# Mutating a minibinder against a DUF2007 domain-containing protein

The target is a DUF2007 domain-containing protein from Eubacteriales.

Target sequence: MYYCTNCHRVTPERTESCPYCDKFDRLRPAEEADECRLTELDALNASVMESLLKEANVPYIARPMMGAGISAALGVTLEKFVFFVAYRDYARAQEQLEALLAPDDHAADADFADEDEESEDEDE

Starting binder: SPRMMRLWSLVRRVMNLLPPRFTAEELRRAVEEVLARVPASKEERRFLRAAGRAGERLIGGPGKKTSLASMLLSFKRFEQRWMQ

Modelled complex:
């Protein structure tokens, strides 16, 4: 794996320019302590990702991409977070990200048939 | 979306009442406490009850425990399907 010193992403191939930021001669072999850009997540996914990484004992940094003042000024929820982990933890962090993003329809399908207890007038 | 964030705020209130490891009974009690204390619409109450029951099924039988992270993942998946 190669590390881009400009955009902090990792890539399996050594190229003259980083495939993500296009900067020339920025790729070198990744080192254990390199701070690697993992992903960008919205607020809901970010809160779950923090719990997943903490439980897996993966140190991380989550930084907002837009300041809270900017989000409030726009009147919308545009809070996104970029996650960074050390390269030594990158594979484990990727496993948690895959778990986060993977659909699991089998566990949830029966639950949508739950009763509407407050809309049933006949229970009284 | 505002609707999604309101549903998630209820999830957060439930999770804030739970220890780092908890049983299905503890989850059920936390859901009931939030429903008793927090003003919520009919849909919001229906959502939280359904999400809680899904969480209880995930944990399983008496004495079995899960973590906050596993439960948050379950609630996230449930909310995403609820919102379509």
């Amino acid at each position: 794996m190669y590390y881009c010193t400009n955009c902090h992403r990792v890539t399996p191939e050594r190229t003259e320019s980083c495939p993500y930021c296009d900067k020339f001669d920025r790729l070198r072999p990744a080192e254990e302590a390199d701070e690697c850009r993992l992903t960008e997540l919205d607020a809901l996914n970010a809160s779950v990702m923090e719990s997943l990484l903490k439980e897996a004992n993966v140190p991380y940094i989550a930084r907002p991409m837009m300041g809270a003042g900017i989000s409030a000024a726009l009147g919308v929820t545009l809070e996104k977070f970029v996650f960074f982990v050390a390269y030594r933890d990158y594979a484990r962090a990727q496993e948690q990200l895959e778990a986060l993003l993977a659909p699991d329809d089998h566990a949830a399908d029966a639950d949508f048939a739950d009763e509407d207890e407050e809309s049933e007038d006949e229970d009284e | 979306s505002p609707r999604m964030m309101r549903l998630w705020s209820l999830v957060r209130r439930v999770m804030n009442l739970l220890p780092p490891r908890f049983t299905a009974e503890e989850l059920r009690r936390a859901v009931e406490e939030v429903l008793a204390r927090v003003p919520a619409s009919k849909e919001e109450r229906r959502f939280l009850r359904a999400a809680g029951r899904a969480g209880e099924r995930l944990i399983g039988g008496p004495g079995k425990k899960t973590s906050l992270a596993s439960m948050l993942l379950s609630f996230k998946r449930f909310e995403q399907r609820w919102m379509q």

Every structure and effect reported here rests on computational prediction, not measurement.

1. The first trial mutates the starting binder, our initial incumbent, from L to I at position 68 in helix 4, where L68 only grazes target E55. The result is predicted to be a far tighter binder and becomes the incumbent. The backbone of I68 hydrogen-bonds to E55, although binder R53 loses its salt bridge to target E115. The β-branched side chain may seat the start of the helix better against E55.

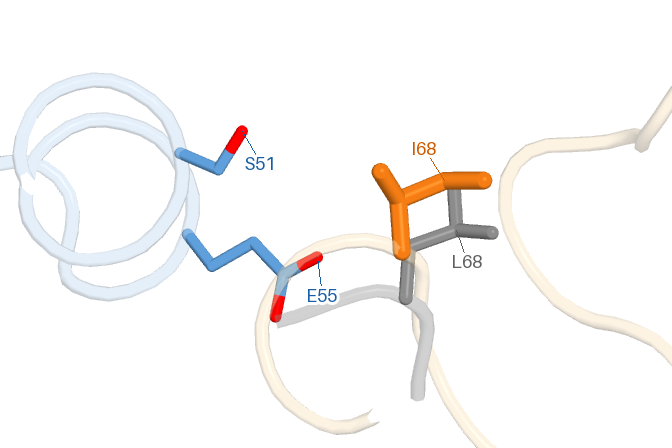
L to I at position 68 beside target S51 and E55, with the old side chain gray, the new one orange and target residues blue. Here and below, any dashes link polar atoms that lie close in one sampled model; the discussion ignores those that don't recur across predictions.

2. Next comes R to L at position 77 in helix 4. Binder R77 hydrogen-bonds to the backbone of target A99 and rests against D104. The leucine form is predicted to grip the target far less tightly and is dropped. It cannot be placed reliably, plausibly because a leucine side chain offers neither a hydrogen bond donor nor a charge to complement D104.

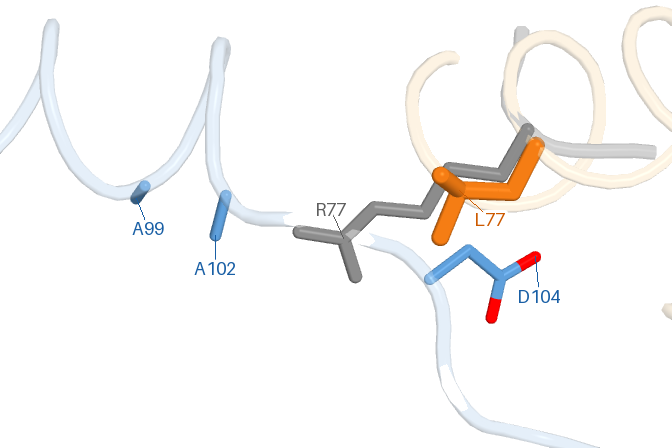
R to L at position 77, laid onto the earlier design's pose, with target A99, A102 and D104.

3. This trial pairs R to K at position 57 with R to N at position 77. Binder R57, in helix 3, has no lasting target contact, while R77 touches target A99 and D104. With both in place, the binder is predicted to underperform the incumbent badly. No dependable binding arrangement emerges. Asparagine may be too short to reach A99, though neither mutation is tested alone.

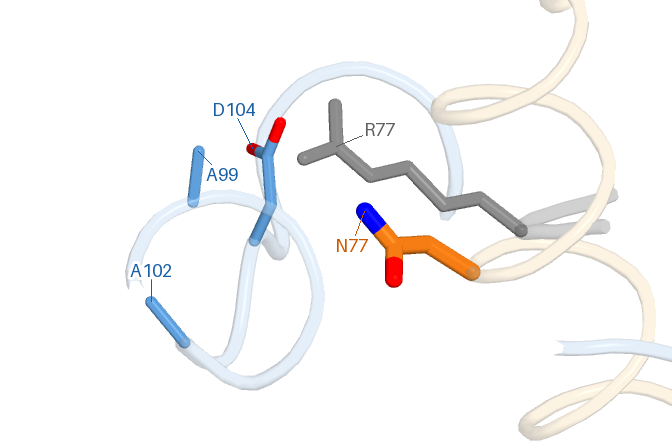
R to N at position 77, with target A99, A102 and D104.

4. Two mutations fall in helix 4: L to R at position 73 and R to V at position 81. Binder L73 lies against target V48 and L100, and R81 forms salt bridges with target D104 and D109. I read the prediction as a large loss for binding. The variant's placement is uncertain. A charge in a hydrophobic patch and the removal of two salt bridges could each be costly.

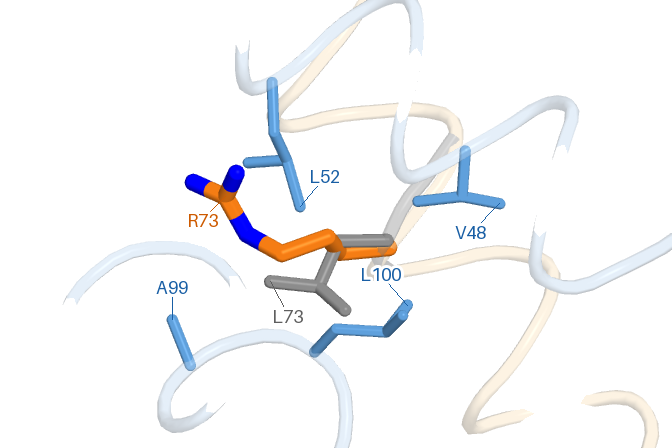
L to R at position 73, laid onto the earlier design's pose, with target V48, L52, A99 and L100.

5. Now R to K at position 46 accompanies W to Y at position 82. Binder R46, in helix 3, brushes target S119 and E120, while W82, in helix 4, has no consistent partner. Together they sharply lower predicted affinity. The complex cannot be modelled confidently, and the sparse original contacts do not explain why.

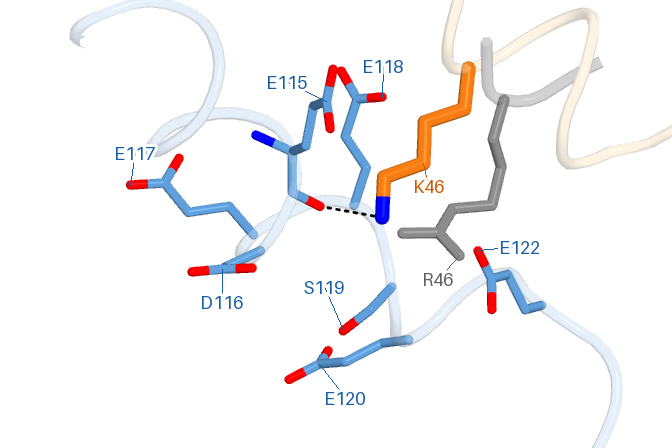
R to K at position 46, with target E115 through E120 and E122.

6. This variant combines W to M at position 8 in helix 1 with K to E at position 76 in helix 4. Both original residues touch target L44 and V48, and K76 also contacts target L100 and hydrogen-bonds to its backbone. The predicted call: far worse. No trustworthy pose results. Methionine offers less packing surface, and a carboxylate cannot replace lysine as a donor, so either mutation may be responsible.

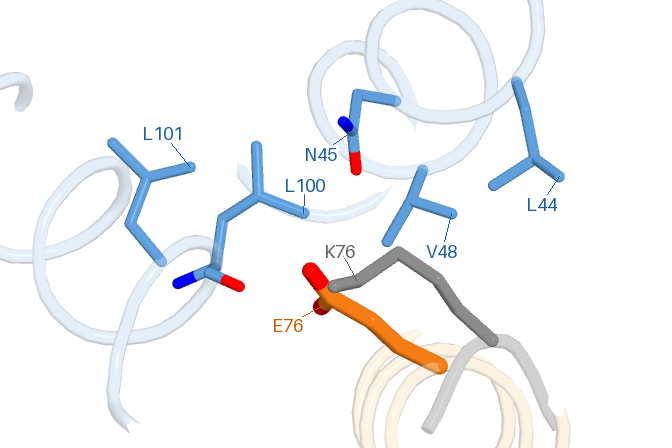
K to E at position 76, laid onto the earlier design's pose, with target L44, N45, V48, L100 and L101.

7. The mutation under evaluation is R to K at position 77, where arginine engages target A99 and D104. The result is a looser predicted binder than the incumbent. K77 keeps the hydrogen bond to A99 but not the contact with D104. Its loss is milder than leucine's, suggesting that a long, positive donor does part of the job and arginine's broad guanidinium group does more.

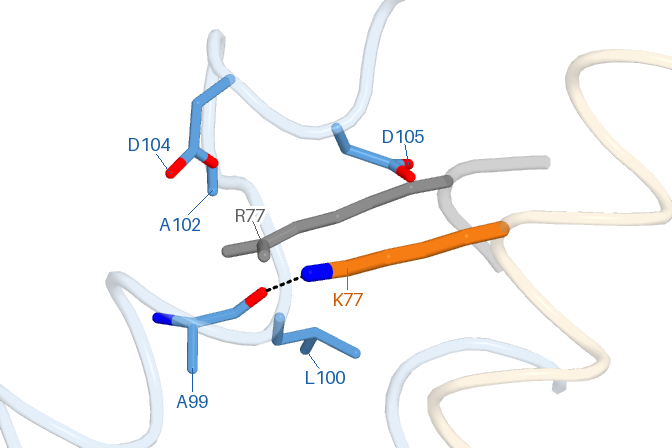
R to K at position 77, with target A99, L100, A102, D104 and D105.

8. Next is S to K at position 70 in helix 4, where serine lightly touches target E55. The lysine form is predicted to grip more tightly and becomes the incumbent. K70 hydrogen-bonds to the backbone of target D111 and leans on F112. The pose shifts: binder R21 gains a salt bridge to target D114, while binder L58 and K64 meet F112 and D114, respectively. Lysine's reach probably helps secure this acidic target loop.

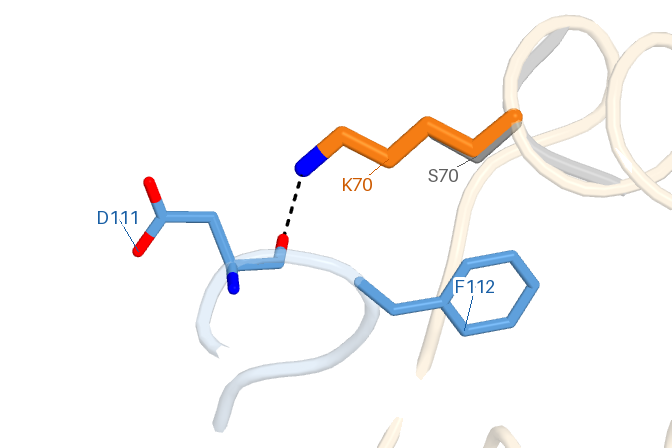
S to K at position 70, with the old binder laid onto the new pose, beside target D111 and F112.

9. This trial makes G to N at position 63, a binder loop residue that skims target D114 and E115. With asparagine in place, the binder is predicted to underperform the incumbent. N63 only grazes those residues and target D116, so contacts explain little. The loop may prefer glycine's backbone freedom.

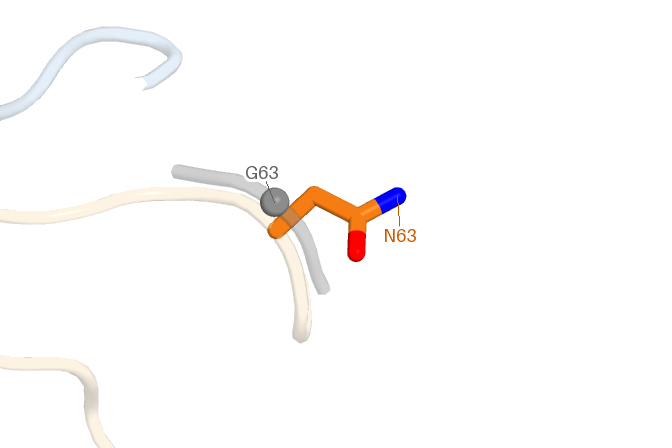
G to N at position 63, with no target residue close enough to be drawn.

10. Helix 4 receives I to K at position 68 and S to M at position 74. The I68 backbone hydrogen-bonds to target E55, and S74 sits against target F112. As I see it, the pair is a large predicted loss for binding. K68 merely brushes E55, and M74 has no stable contact. The binder shifts, gaining contacts with target A43, S47 and E115 but losing those made by its own R21, L58 and K64. Either mutation could unseat the helix.

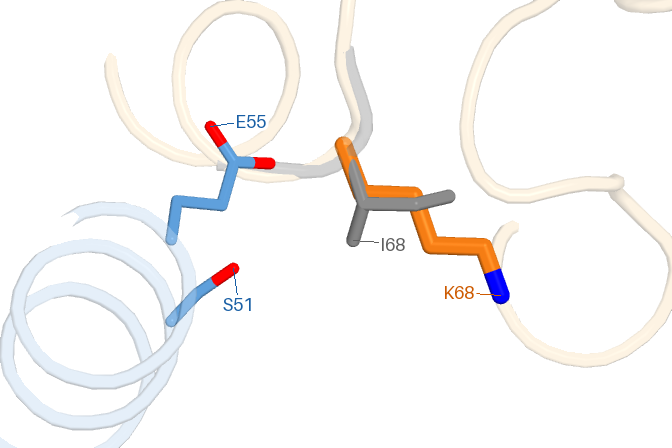
I to K at position 68, with the old binder laid onto the new pose, beside target S51 and E55.

11. Consider E to D at position 79 in helix 4, where glutamate just reaches target L44. This mutation lowers predicted affinity. D79 makes no steady contact, binder W8 loses its hydrogen bond to target S47, and binder K76 comes away from target L44 and V48. Binder L58 does gain target D109, but the shorter side chain seems to disturb packing around K76.

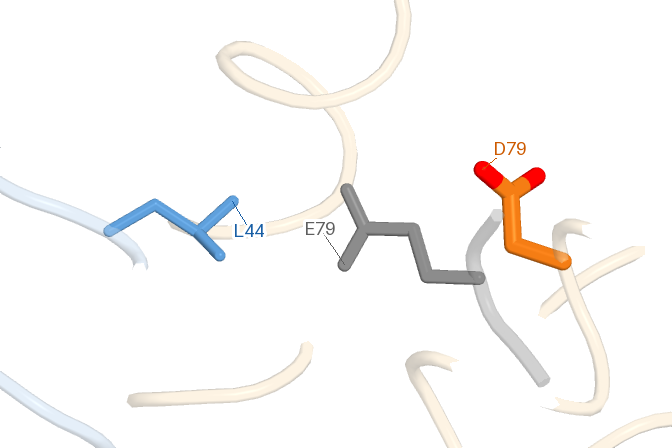
E to D at position 79, with target L44.

12. Helix 1 takes P to T at position 2 and M to L at position 4. P2 has no regular target partner, and M4 rests on target L44. The computed verdict: worse. T2 remains unengaged and L4 still meets L44, but binder W8 loses its bond to target S47, and K76 its contact with target V48. Either mutation might subtly reposition the helix.

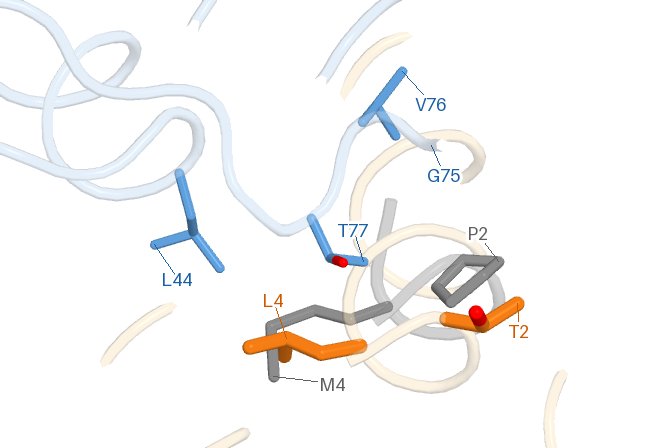
M to L at position 4 and P to T at position 2, with target L44, G75, V76 and T77.

13. Under evaluation here is I to F at position 59 in helix 3, where isoleucine grazes target F112 and A113. The result is predicted to be a far looser binder. F59 finds no lasting contact, and the pose moves. Binder F78 and W82 now meet F112 and R81 pairs with target D109, while binder R21, L58 and K64 lose their holds on the target loop. The ring may be too bulky for the incumbent's arrangement.

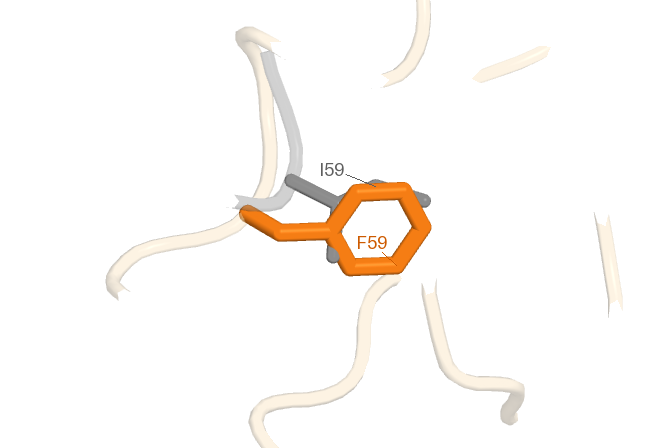
I to F at position 59, with the old binder laid onto the new pose and no target residue near enough to be drawn.

14. This trial joins T to V at position 66 with R to M at position 81. Binder loop residue T66 touches target F112 and A113 and hydrogen-bonds to the F112 backbone. R81 forms a salt bridge with target D104 and contacts H106. This form is predicted to grip far less tightly. V66 disengages, M81 meets target A107, and the shifted binder loses its R21, K64 and K65 contacts with target D114. The missing hydroxyl, the missing charge or both may be responsible.

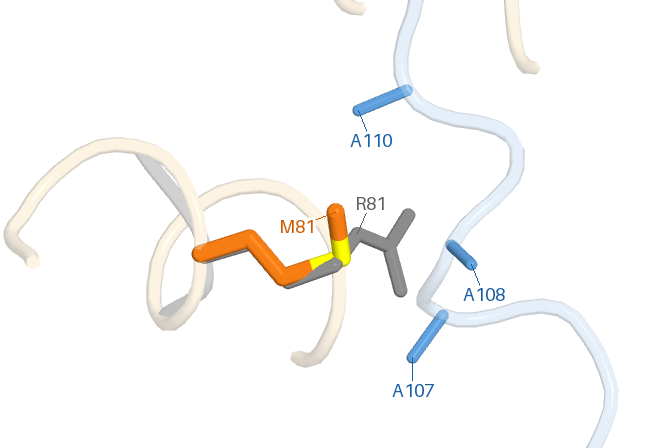
R to M at position 81, with the old binder laid onto the new pose, beside target A107, A108 and A110.

15. Next come M to W at position 4 and T to W at position 66. Binder M4 touches target L44, while T66 holds target F112 and A113. With both tryptophans, the binder is predicted to fall far short of the incumbent. It has no reliable placement, perhaps because one or both rings crowd the interface.

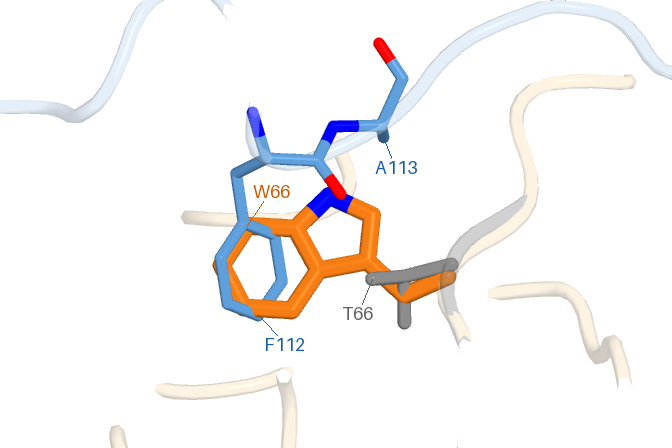
T to W at position 66, laid onto the earlier design's pose, with target F112 and A113.

16. The mutation here is A to G at position 69 in helix 4. A69 nestles against target S51, L52 and E55, and its backbone hydrogen-bonds to E55. I take the prediction as a large loss for binding. G69 keeps that bond but loses the packing, and binder W8 and K76 lose contacts with target S47 and V48, respectively. Alanine's methyl group probably fills a small hollow and steadies the helix.

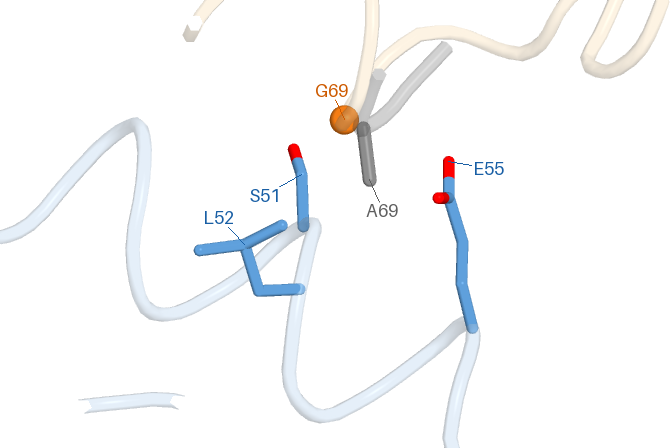
A to G at position 69, with target S51, L52 and E55.

17. This trial combines R to L at position 12 in helix 1 with L to M at position 72 in helix 4. R12 brushes target S47, and L72 lies against target V48. The pair raises predicted affinity and is carried forward. L12 still only brushes S47, whereas M72 contacts both S47 and V48. Flexible methionine may fit the target helix better, but neither mutation can be credited separately.

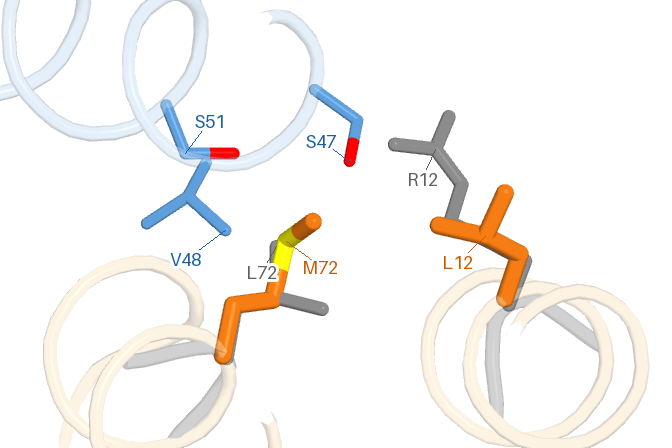
L to M at position 72 and R to L at position 12, with target S47, V48 and S51.

The best design overall carries L12, I68, K70 and M72. Its interface is confidently modelled, and it is predicted to bind far better than the start.

Final binder: SPRMMRLWSLVLRVMNLLPPRFTAEELRRAVEEVLARVPASKEERRFLRAAGRAGERLIGGPGKKTSIAKMMLSFKRFEQRWMQ

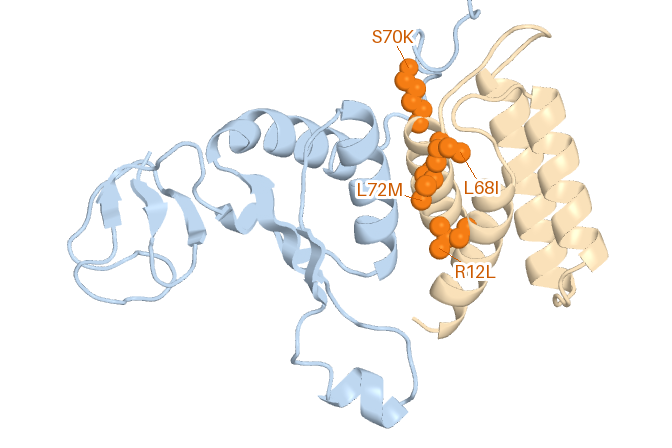
The final complex, with the target pale blue, the binder pale orange and side chains that differ from the start as orange spheres.

The predictions favor a binder that engages both the target's helices and its acidic loop. Against target L44, V48, L52 and L100, they favor nonpolar packing from binder M4, W8, M72, L73 and the small A69. They prefer isoleucine at position 68, with its backbone bonded to target E55. Long, positive side chains suit binder positions 76, 77 and 81, reaching the backbones of target L100 and A99 and the acidic D104, with arginine the best of those tried at 77.

Along target D111 to D116, the predictions favor lysine at binder position 70, in a pose where T66 hydrogen-bonds to target F112 and binder R21 and K65 supply salt bridges. They disfavor leucine at 77, glycine at 69, phenylalanine at 59, asparagine at 63 and aspartate at 79. Paired mutations also caution, less conclusively, against a charge at 73, an acid at 76, and giving up the hydroxyl at 66 or the charge at 81.